Designing a nanobody against an ester cyclase

An arginine on a helix near the target's N-terminus offers a binder both a positive charge and a long side chain to lie against. Around it are small alanines, a few larger nonpolar residues and the edge of a β-strand. The target is an ester cyclase from the PVC group of bacteria, possibly one domain of the full protein, and the binder is a nanobody. Every structure here is computed, and each mutation's effect is read from how the modelled interface is rated, with nothing measured.

Target sequence: MSEANKALVRRYYAEAMGDLSGIGQLVTNTFVDHHMPPDLPPGPEGVRRFFKDVLGGIFSGLKIEIEFMLAEGDKVDCHFVVTVKHIGDFGDIKARGNVIHLPAISTFRIENGKLAEAWEIYDKDSLLQQMRA

Starting nanobody: QVQLQESGGGLVQAGGSLRLSCAASGRISSMNEMGWYRQAPGKERELVATIIVDWIIEYADSVRGRFTIARDNAKNTVYLQMNSLNPEDTAVYYCNALPYPSSSPESDSYWGQGTQVTVSS

Here is the predicted structure of the unmutated complex.
């Protein structure tokens, strides 16, 4: 159970960084990430829009090194470092091709073998400083 | 059907290095998780490192900074560069490949036969 849930999280990130074609098999139709823009639809469509349109307009070359995962019951907590290249303007911050390394934590609730809910924490100050560097 | 063949194990002195290889044959894509697990005598098999494409990488805490996993996606071959080896790294190292989707990774995975790594003090 916990190893299946951890494998699901690893595959979720891989699909998010790829062409997103497999996302519908990974998340429930009502999936909500509480830290995505609130105007995105739930489920696979919201995930596709977020990674393709929101993040894909700003960053490229996403890679994740997982530091560790903790799994208990229906939750997985994933501590990782994401590495991205800044390629698109973000508000008043112009893209300069900076490589950004950002520690982050995602927590997922799993329901019937799919991701149903997510929470995110990261250091936004560090992100903005690296984008402006 | 997927078959995995490990190579590169052996005997090495503490502080030394080894590079393991695992070639996959059959139907497996770069989007399938591949990785290395190890089992020392009397212990349960444990994760060493996993990789999907070259985008998602995970290391066990005990090997982070010393081991590096890499993948040649065109050949469906994964490598494990093991540096700064110590006697606690002595184990049989198994390559695995996880087909997707999977509800039971251990039973759904393909496993190699293993390659022995022995680190002498």
């Amino acid at each position: 159970m916990s190893e299946a849930n951890k494998a699901l999280v690893r595959r979720y990130y891989a699909e998010a960084m790829g062409d997103l074609s497999g996302i519908g098999q990974l998340v429930t139709n009502t999936f909500v990430d509480h830290h995505m823009p609130p105007d995105l639809p739930p489920g696979p469509e919201g995930v596709r829009r977020f990674f393709k349109d929101v993040l894909g307009g700003i960053f490229s070359g996403l890679k994740i090194e997982i530091e560790f995962m903790l799994a208990e019951g229906d939750k997985v907590d994933c501590h990782f470092v994401v590495t991205v290249k800044h390629i698109g303007d973000f508000g008043d911050i112009k893209a300069r091709g900076n490589v950004i390394h950002l520690p982050a934590i995602s927590t997922f609730r799993i329901e019937n073998g799919k991701l149903a809910e997510a929470w995110e924490i990261y250091d936004k100050d560090s992100l903005l400083q690296q984008m402006r560097a | 059907q997927v078959q995995l063949q490990e190579s590169g194990g052996g005997l090495v002195q503490a502080g030394g290095s080894l590079r393991l290889s695992c070639a996959a044959s059959g139907r497996i894509s770069s989007m399938n998780e591949m990785g290395w697990y190890r089992q020392a005598p009397g212990k349960e098999r444990e994760l060493v490192a996993t990789i999907i494409v070259d985008w998602i990488i995970e290391y066990a805490d005990s090997v982070r900074g010393r081991f590096t996993i890499a993948r040649d996606n065109a050949k469906n071959t994964v490598y494990l560069q093991m540096n700064s080896l110590n006697p606690e790294d002595t184990a049989v190292y198994y390559c695995n490949a996880l087909p997707y989707p999977s509800s039971s990774p251990e039973s759904d995975s393909y496993w190699g036969q293993g390659t022995q790594v022995t680190v002498s003090s």

Numbering runs sequentially along each chain, without an antibody scheme. In the starting model, the binder's Glu33 in CDR1 and Glu58 in CDR2 form salt bridges with the target's Arg10. The CDR2 backbone hydrogen-bonds to the target's strand at Ile64 and Ile66, while CDR3 rests on the N-terminal helix and Leu26. All mutations are in the binder, and each mutant is compared with the parent sequence, meaning the best design so far.

What does Ile52→Tyr/Glu58→Ala, both in CDR2, do to the starting design? Prediction: computed binding goes down sharply, and no reliable pose emerges. In the parent, Ile52 lies against the target's Arg10 and Ala14, while Glu58 pairs with Arg10 and touches Ile66. Alanine cannot form that salt bridge, and tyrosine may be too bulky beside the helix. Either could be responsible.

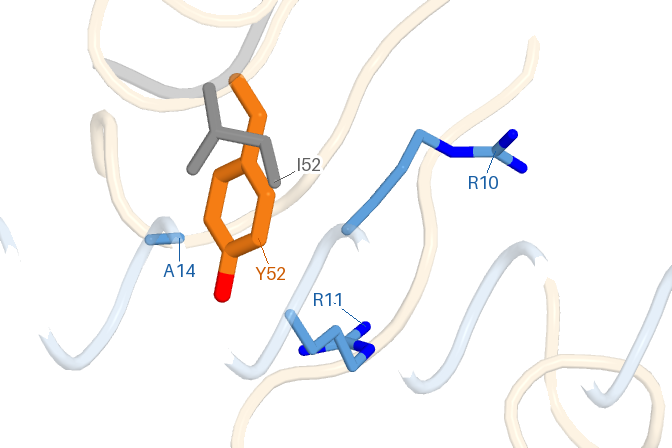
Ile52→Tyr beside the target's Arg10, Arg11 and Ala14, with the old side chain gray, the new one orange and target residues blue. These views use one predicted model apiece and draw its polar contacts as dashes; a bond that most other predictions lack is treated as absent in the text.

How does Ile56→Arg/Glu58→Lys in CDR2 fare? Prediction: the mutant underperforms badly in silico, with no dependable placement. Ile56 sits in a largely nonpolar patch formed by the target's Tyr13, Ala14, Met17 and Ile64, and also touches Arg10. The mutations bring two positive charges toward that arginine and remove a salt bridge, so repulsion is a plausible cause.

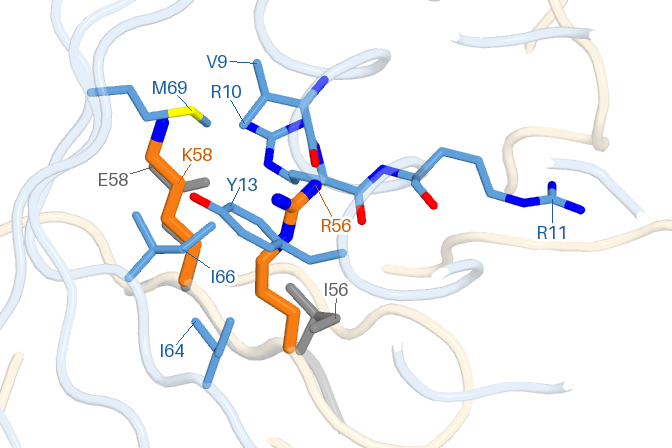
Ile56→Arg/Glu58→Lys with the target's Arg10, Tyr13, Ile64 and Ile66.

What about Ile56→Val/Ile57→Tyr, at neighbouring CDR2 positions? Prediction: the modelled interaction gets stronger. The smaller Val56 keeps the target's Tyr13 and Ala14 but gives up Arg10, Met17 and Ile64. Tyr57 preserves the backbone hydrogen bonds to Ile64 and Ile66 and adds packing against Lys63 and Glu65. Elsewhere, the binder's Tyr100 reaches the target's Leu8, and its Asp54 loses a salt bridge to Lys63. The new packing may outweigh the losses, though neither mutation can be credited alone. This mutant becomes the parent sequence.

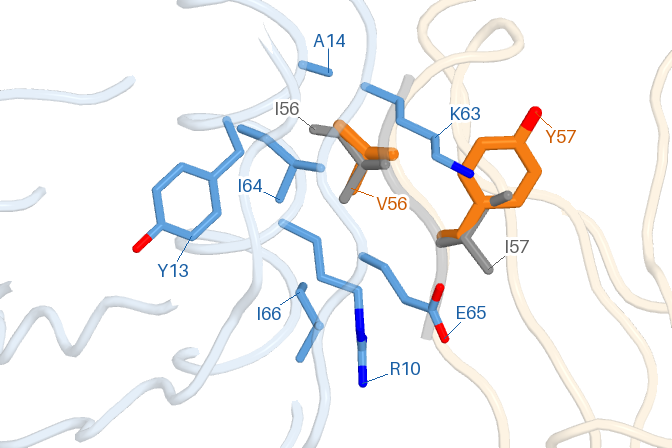
Ile56→Val/Ile57→Tyr among the target's Tyr13, Ala14, Lys63, Ile64, Glu65 and Ile66.

Where does Trp55→Pro/Glu58→Ile in CDR2 lead? Prediction: to a far weaker modelled interaction and an uncertain pose. Trp55 covers the target's Met17, Gly18 and Lys63, hydrogen-bonds to the backbone of Ala14, and pairs its own backbone with Ile64. Proline has neither the broad ring nor a backbone NH, and isoleucine cannot replace Glu58's charge pairing with Arg10. Both losses probably matter.

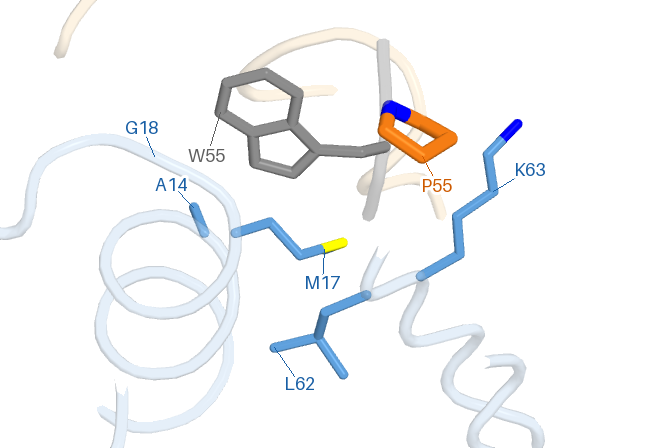
Trp55→Pro near the target's Ala14, Met17, Gly18 and Lys63.

What follows from Tyr57→Asp/Pro105→Asn, in CDR2 and CDR3? Prediction: computed binding falls steeply, and the binder finds no clear position. Aspartate replaces a ring that rests on the target's Lys63 and Glu65, and its charge may be unwelcome beside that glutamate. Asparagine removes the rigid proline that lies against Glu3 and Ala4.

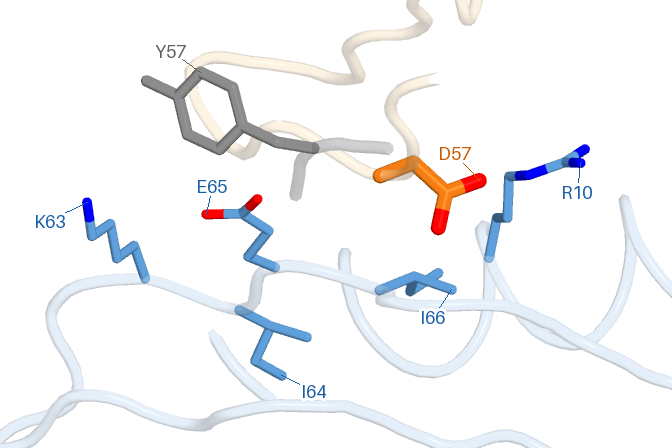
Tyr57→Asp along the target's strand from Lys63 to Ile66.

How does Trp55→Asp/Tyr57→Thr in CDR2 compare with the parent? Prediction: it underperforms by a wide margin in silico, without a trustworthy pose. Both aromatic rings go at once, one from the target's Met17 and Gly18 and the other from Lys63 and Glu65. A small, charged aspartate seems a poor cover for methionine, but this mutant cannot separate the two mutations.

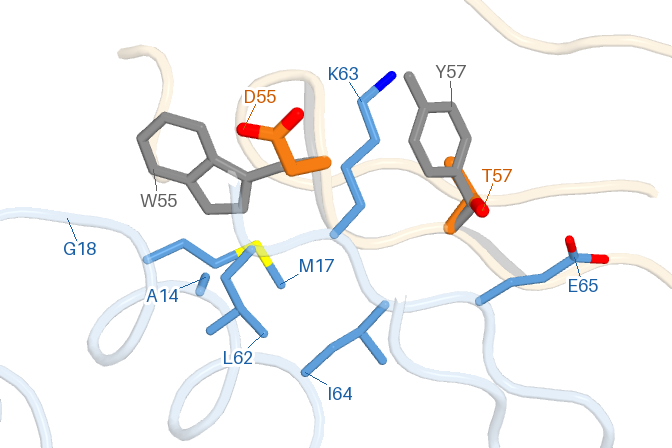
Trp55→Asp/Tyr57→Thr with the target's Ala14, Met17, Gly18, Lys63 and Glu65.

And Tyr57→Thr/Tyr100→Phe, in CDR2 and CDR3? Prediction: computed binding goes up, making this mutant the parent sequence. Thr57 gives up the packing on the target's Lys63 and Glu65 but keeps both backbone hydrogen bonds, and threonine generally suits a strand. Phe100 retains Leu8 and Leu26 and adds Arg11, so a ring without a hydroxyl may sit better on this greasy patch. The gain belongs to the pair. Since threonine is tolerated here, Trp55→Asp becomes the likelier culprit in the previous mutant.

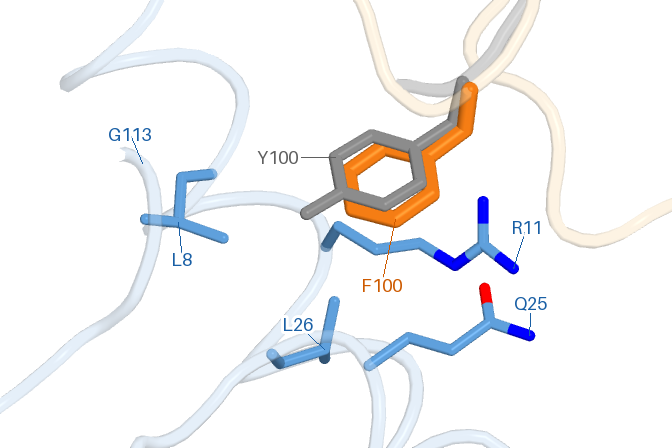
Tyr100→Phe beside the target's Leu8, Arg11, Gln25 and Leu26.

What is the effect of Thr57→Glu/Tyr59→Gly in CDR2? Prediction: the modelled interaction weakens greatly, leaving no credible pose. Glycine removes Tyr59's packing on the target's Glu65 and may loosen the segment that pairs with Ile64 and Ile66. Glutamate, like the earlier aspartate at 57, puts a negative charge near Glu65, although neither acid is tested alone.

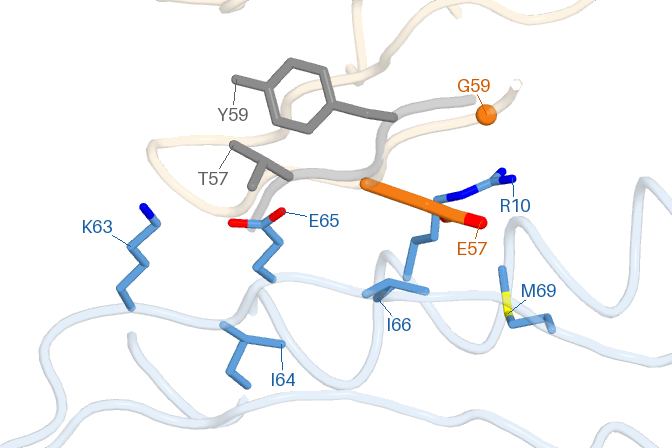
Thr57→Glu/Tyr59→Gly opposite the target's Lys63, Ile64, Glu65 and Ile66.

How does Trp55→Pro/Ser102→Lys, in CDR2 and CDR3, turn out? Prediction: the mutant falls far short of the parent in silico and has no settled placement. Ser102 only grazes the target's Ala4, whereas Trp55 covers Met17 and Gly18 and hydrogen-bonds to Ala14 and Ile64. With Glu58 intact this time, suspicion falls mainly on losing the tryptophan.

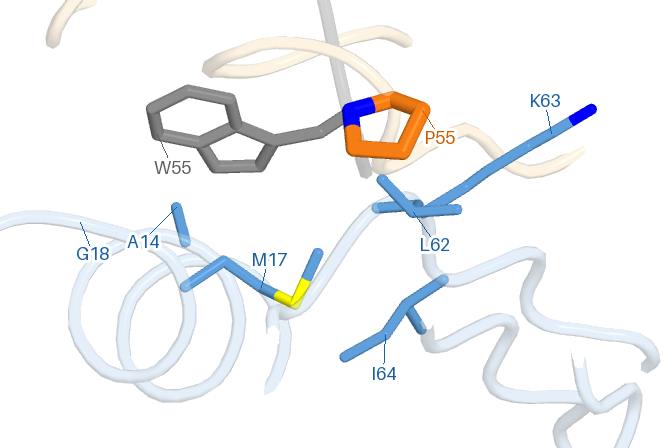
Trp55→Pro against the target's Ala14, Met17, Gly18 and Ile64.

What happens with Tyr59→Lys/Phe100→Thr, in CDR2 and CDR3? Prediction: computed binding drops heavily, and the pose shifts. Lysine might be expected to pair with the target's Glu65, where Tyr59 rests, but it makes no lasting contact. Nor does Thr100, which abandons Leu8, Arg11 and Leu26. The binder's Trp55 loses Gly18 and its hydrogen bonds to Ala14 and Ile64, and now leans on Arg10, as does Glu33, while Met31 packs against Arg11. The two lost rings may help hold the binder in register.

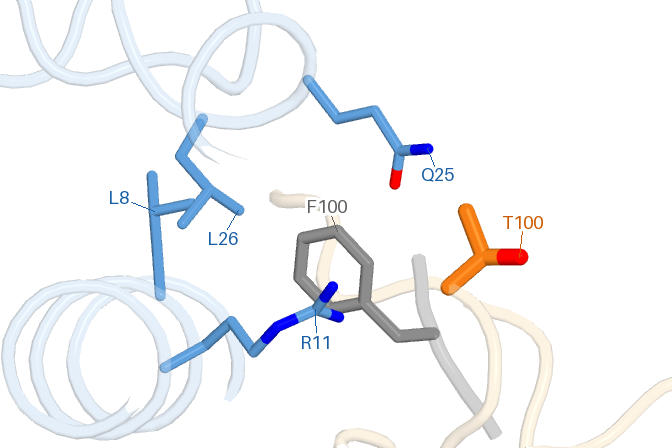
Phe100→Thr with the target's Leu8, Arg11, Gln25 and Leu26.

What comes of Tyr59→Arg/Ser103→Tyr, in CDR2 and CDR3? Prediction: a much weaker modelled interaction, with the pose unresolved. Again a positive residue replaces the ring on the target's Glu65, suggesting that an opposite charge alone is not enough. Ser103 only brushes Met1 and Ala4, but a tyrosine there could crowd the helix.

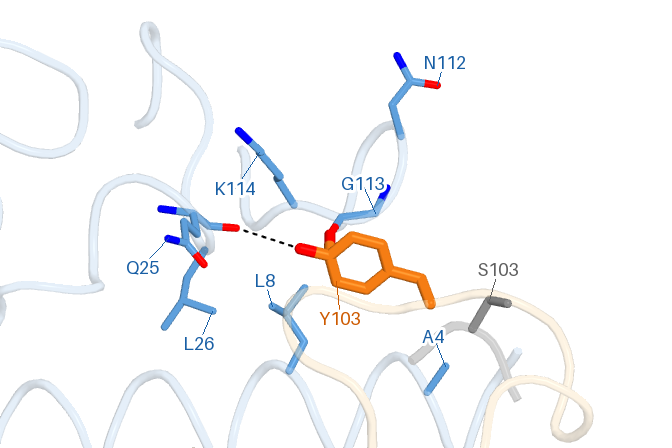
Ser103→Tyr near the target's Ala4, Leu8, Gln25 and Leu26.

How does Glu33→Tyr/Phe100→Ile, in CDR1 and CDR3, perform? Prediction: it underperforms severely in silico, and no convincing complex forms. Tyrosine removes one of the salt bridges to the target's Arg10. Isoleucine stays nonpolar, but its shorter, branched shape may not span Leu8, Arg11 and Leu26 as the flat ring does.

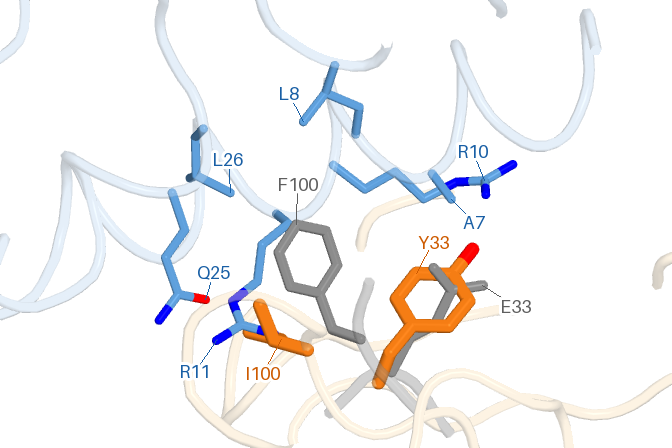
Glu33→Tyr/Phe100→Ile with the target's Leu8, Arg10, Arg11 and Leu26.

What does Asn32→Gly/Ile52→Lys, in CDR1 and CDR2, bring? Prediction: computed binding goes far down, with no reliable pose. Asn32 makes only glancing contact with the target's Arg11, though glycine could make the loop more flexible. Lysine puts a positive charge where Ile52 lies on Arg10 and Ala14, which probably suits neither.

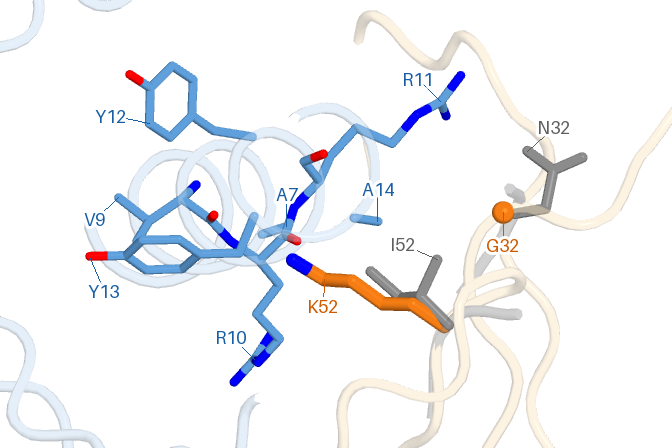
Asn32→Gly/Ile52→Lys beside the target's Arg10, Arg11 and Ala14.

And Val56→Ile/Phe100→Ile, in CDR2 and CDR3? Prediction: the modelled interaction gets far weaker, and the placement is uncertain. Position 56, on the target's Tyr13 and Ala14, returns to a residue that docks in the starting design. That points toward the loss of the ring over Leu8, Arg11 and Leu26, though Ile56 may fit differently in this background.

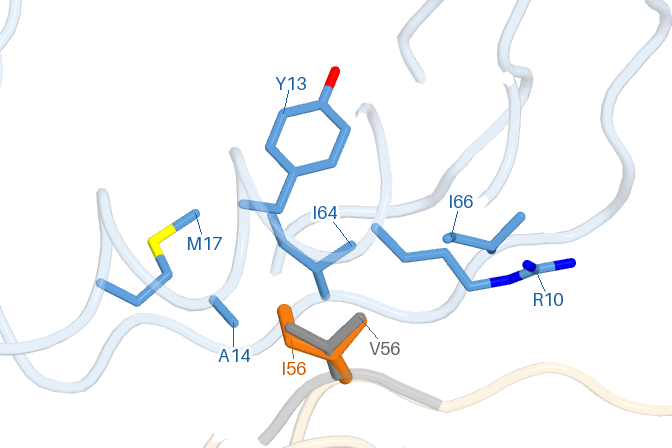
Val56→Ile among the target's Arg10, Tyr13, Ala14, Met17 and Ile64.

How does Ile52→Leu/Tyr59→Asp in CDR2 compare? Prediction: the mutant underperforms heavily in silico and lacks a dependable pose. Leucine keeps isoleucine's size but branches differently against the target's Arg10 and Ala14. Aspartate is the more drastic change, trading the ring on Glu65 for a charge likely to repel it.

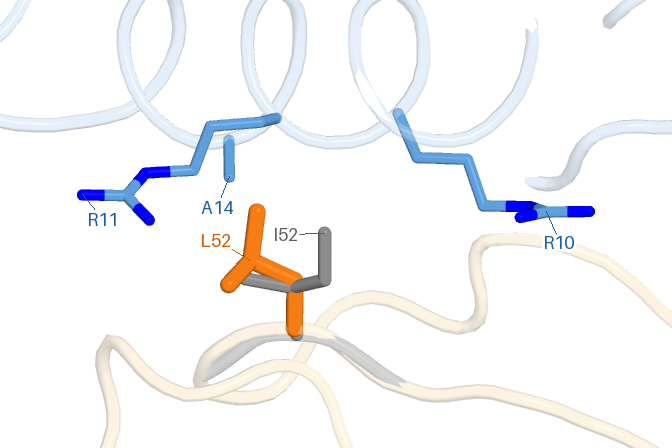
Ile52→Leu next to the target's Arg10, Arg11 and Ala14.

What about Ile52→Val/Pro105→Gln, in CDR2 and CDR3? Prediction: computed binding goes down, though less drastically. Val52 still rests on the target's Arg10 and Ala14, and the binder's Glu33 and Thr50 gain packing on Arg10. Gln105, however, keeps no stable contact where proline meets Glu3 and Ala4, and Phe100 loses Leu8. A loosened CDR3 is a reasonable explanation, although the valine may contribute.

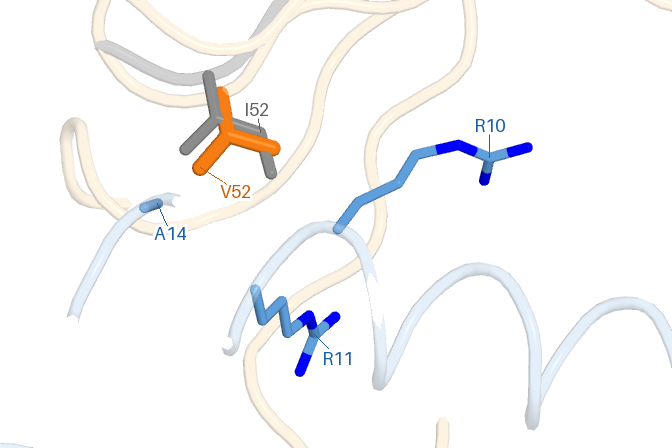
Ile52→Val facing the target's Arg10, Arg11 and Ala14.

The best design overall is the one produced by Tyr57→Thr/Tyr100→Phe. Relative to the start it carries Ile56→Val/Ile57→Thr/Tyr100→Phe, and it far outperforms that sequence in silico, with a confidently predicted interface.

Final nanobody: QVQLQESGGGLVQAGGSLRLSCAASGRISSMNEMGWYRQAPGKERELVATIIVDWVTEYADSVRGRFTIARDNAKNTVYLQMNSLNPEDTAVYYCNALPFPSSSPESDSYWGQGTQVTVSS

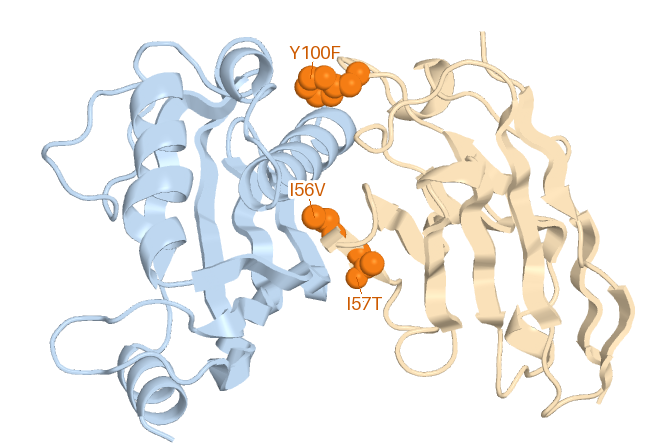
The whole final complex, with the target pale blue, the binder pale orange and the side chains that differ from the start as orange spheres.

What, then, does this target want? Every mutant carries paired mutations, so the preferences are inferences. Around the target's Arg10, the predictions favor acidic partners at binder positions 33 and 58, with a compact nonpolar residue such as isoleucine at 52. They favor a small nonpolar residue at 56 over Tyr13 and Ala14, and tryptophan at 55 over Met17 and Gly18. Position 57 pairs with the strand through its backbone and accepts isoleucine, tyrosine or threonine.

At the target's Glu65, the predictions favor tyrosine at 59, alongside a salt bridge from the binder's framework Arg64. In CDR3 they favor an aromatic ring at 100, phenylalanine in the best design, across Leu8, Arg11 and Leu26, and proline at 105 against Glu3 and Ala4. They weigh against positive charge near Arg10, acids at 57 or 59, removing either salt bridge to Arg10, and giving up the rings at 55, 59 or 100.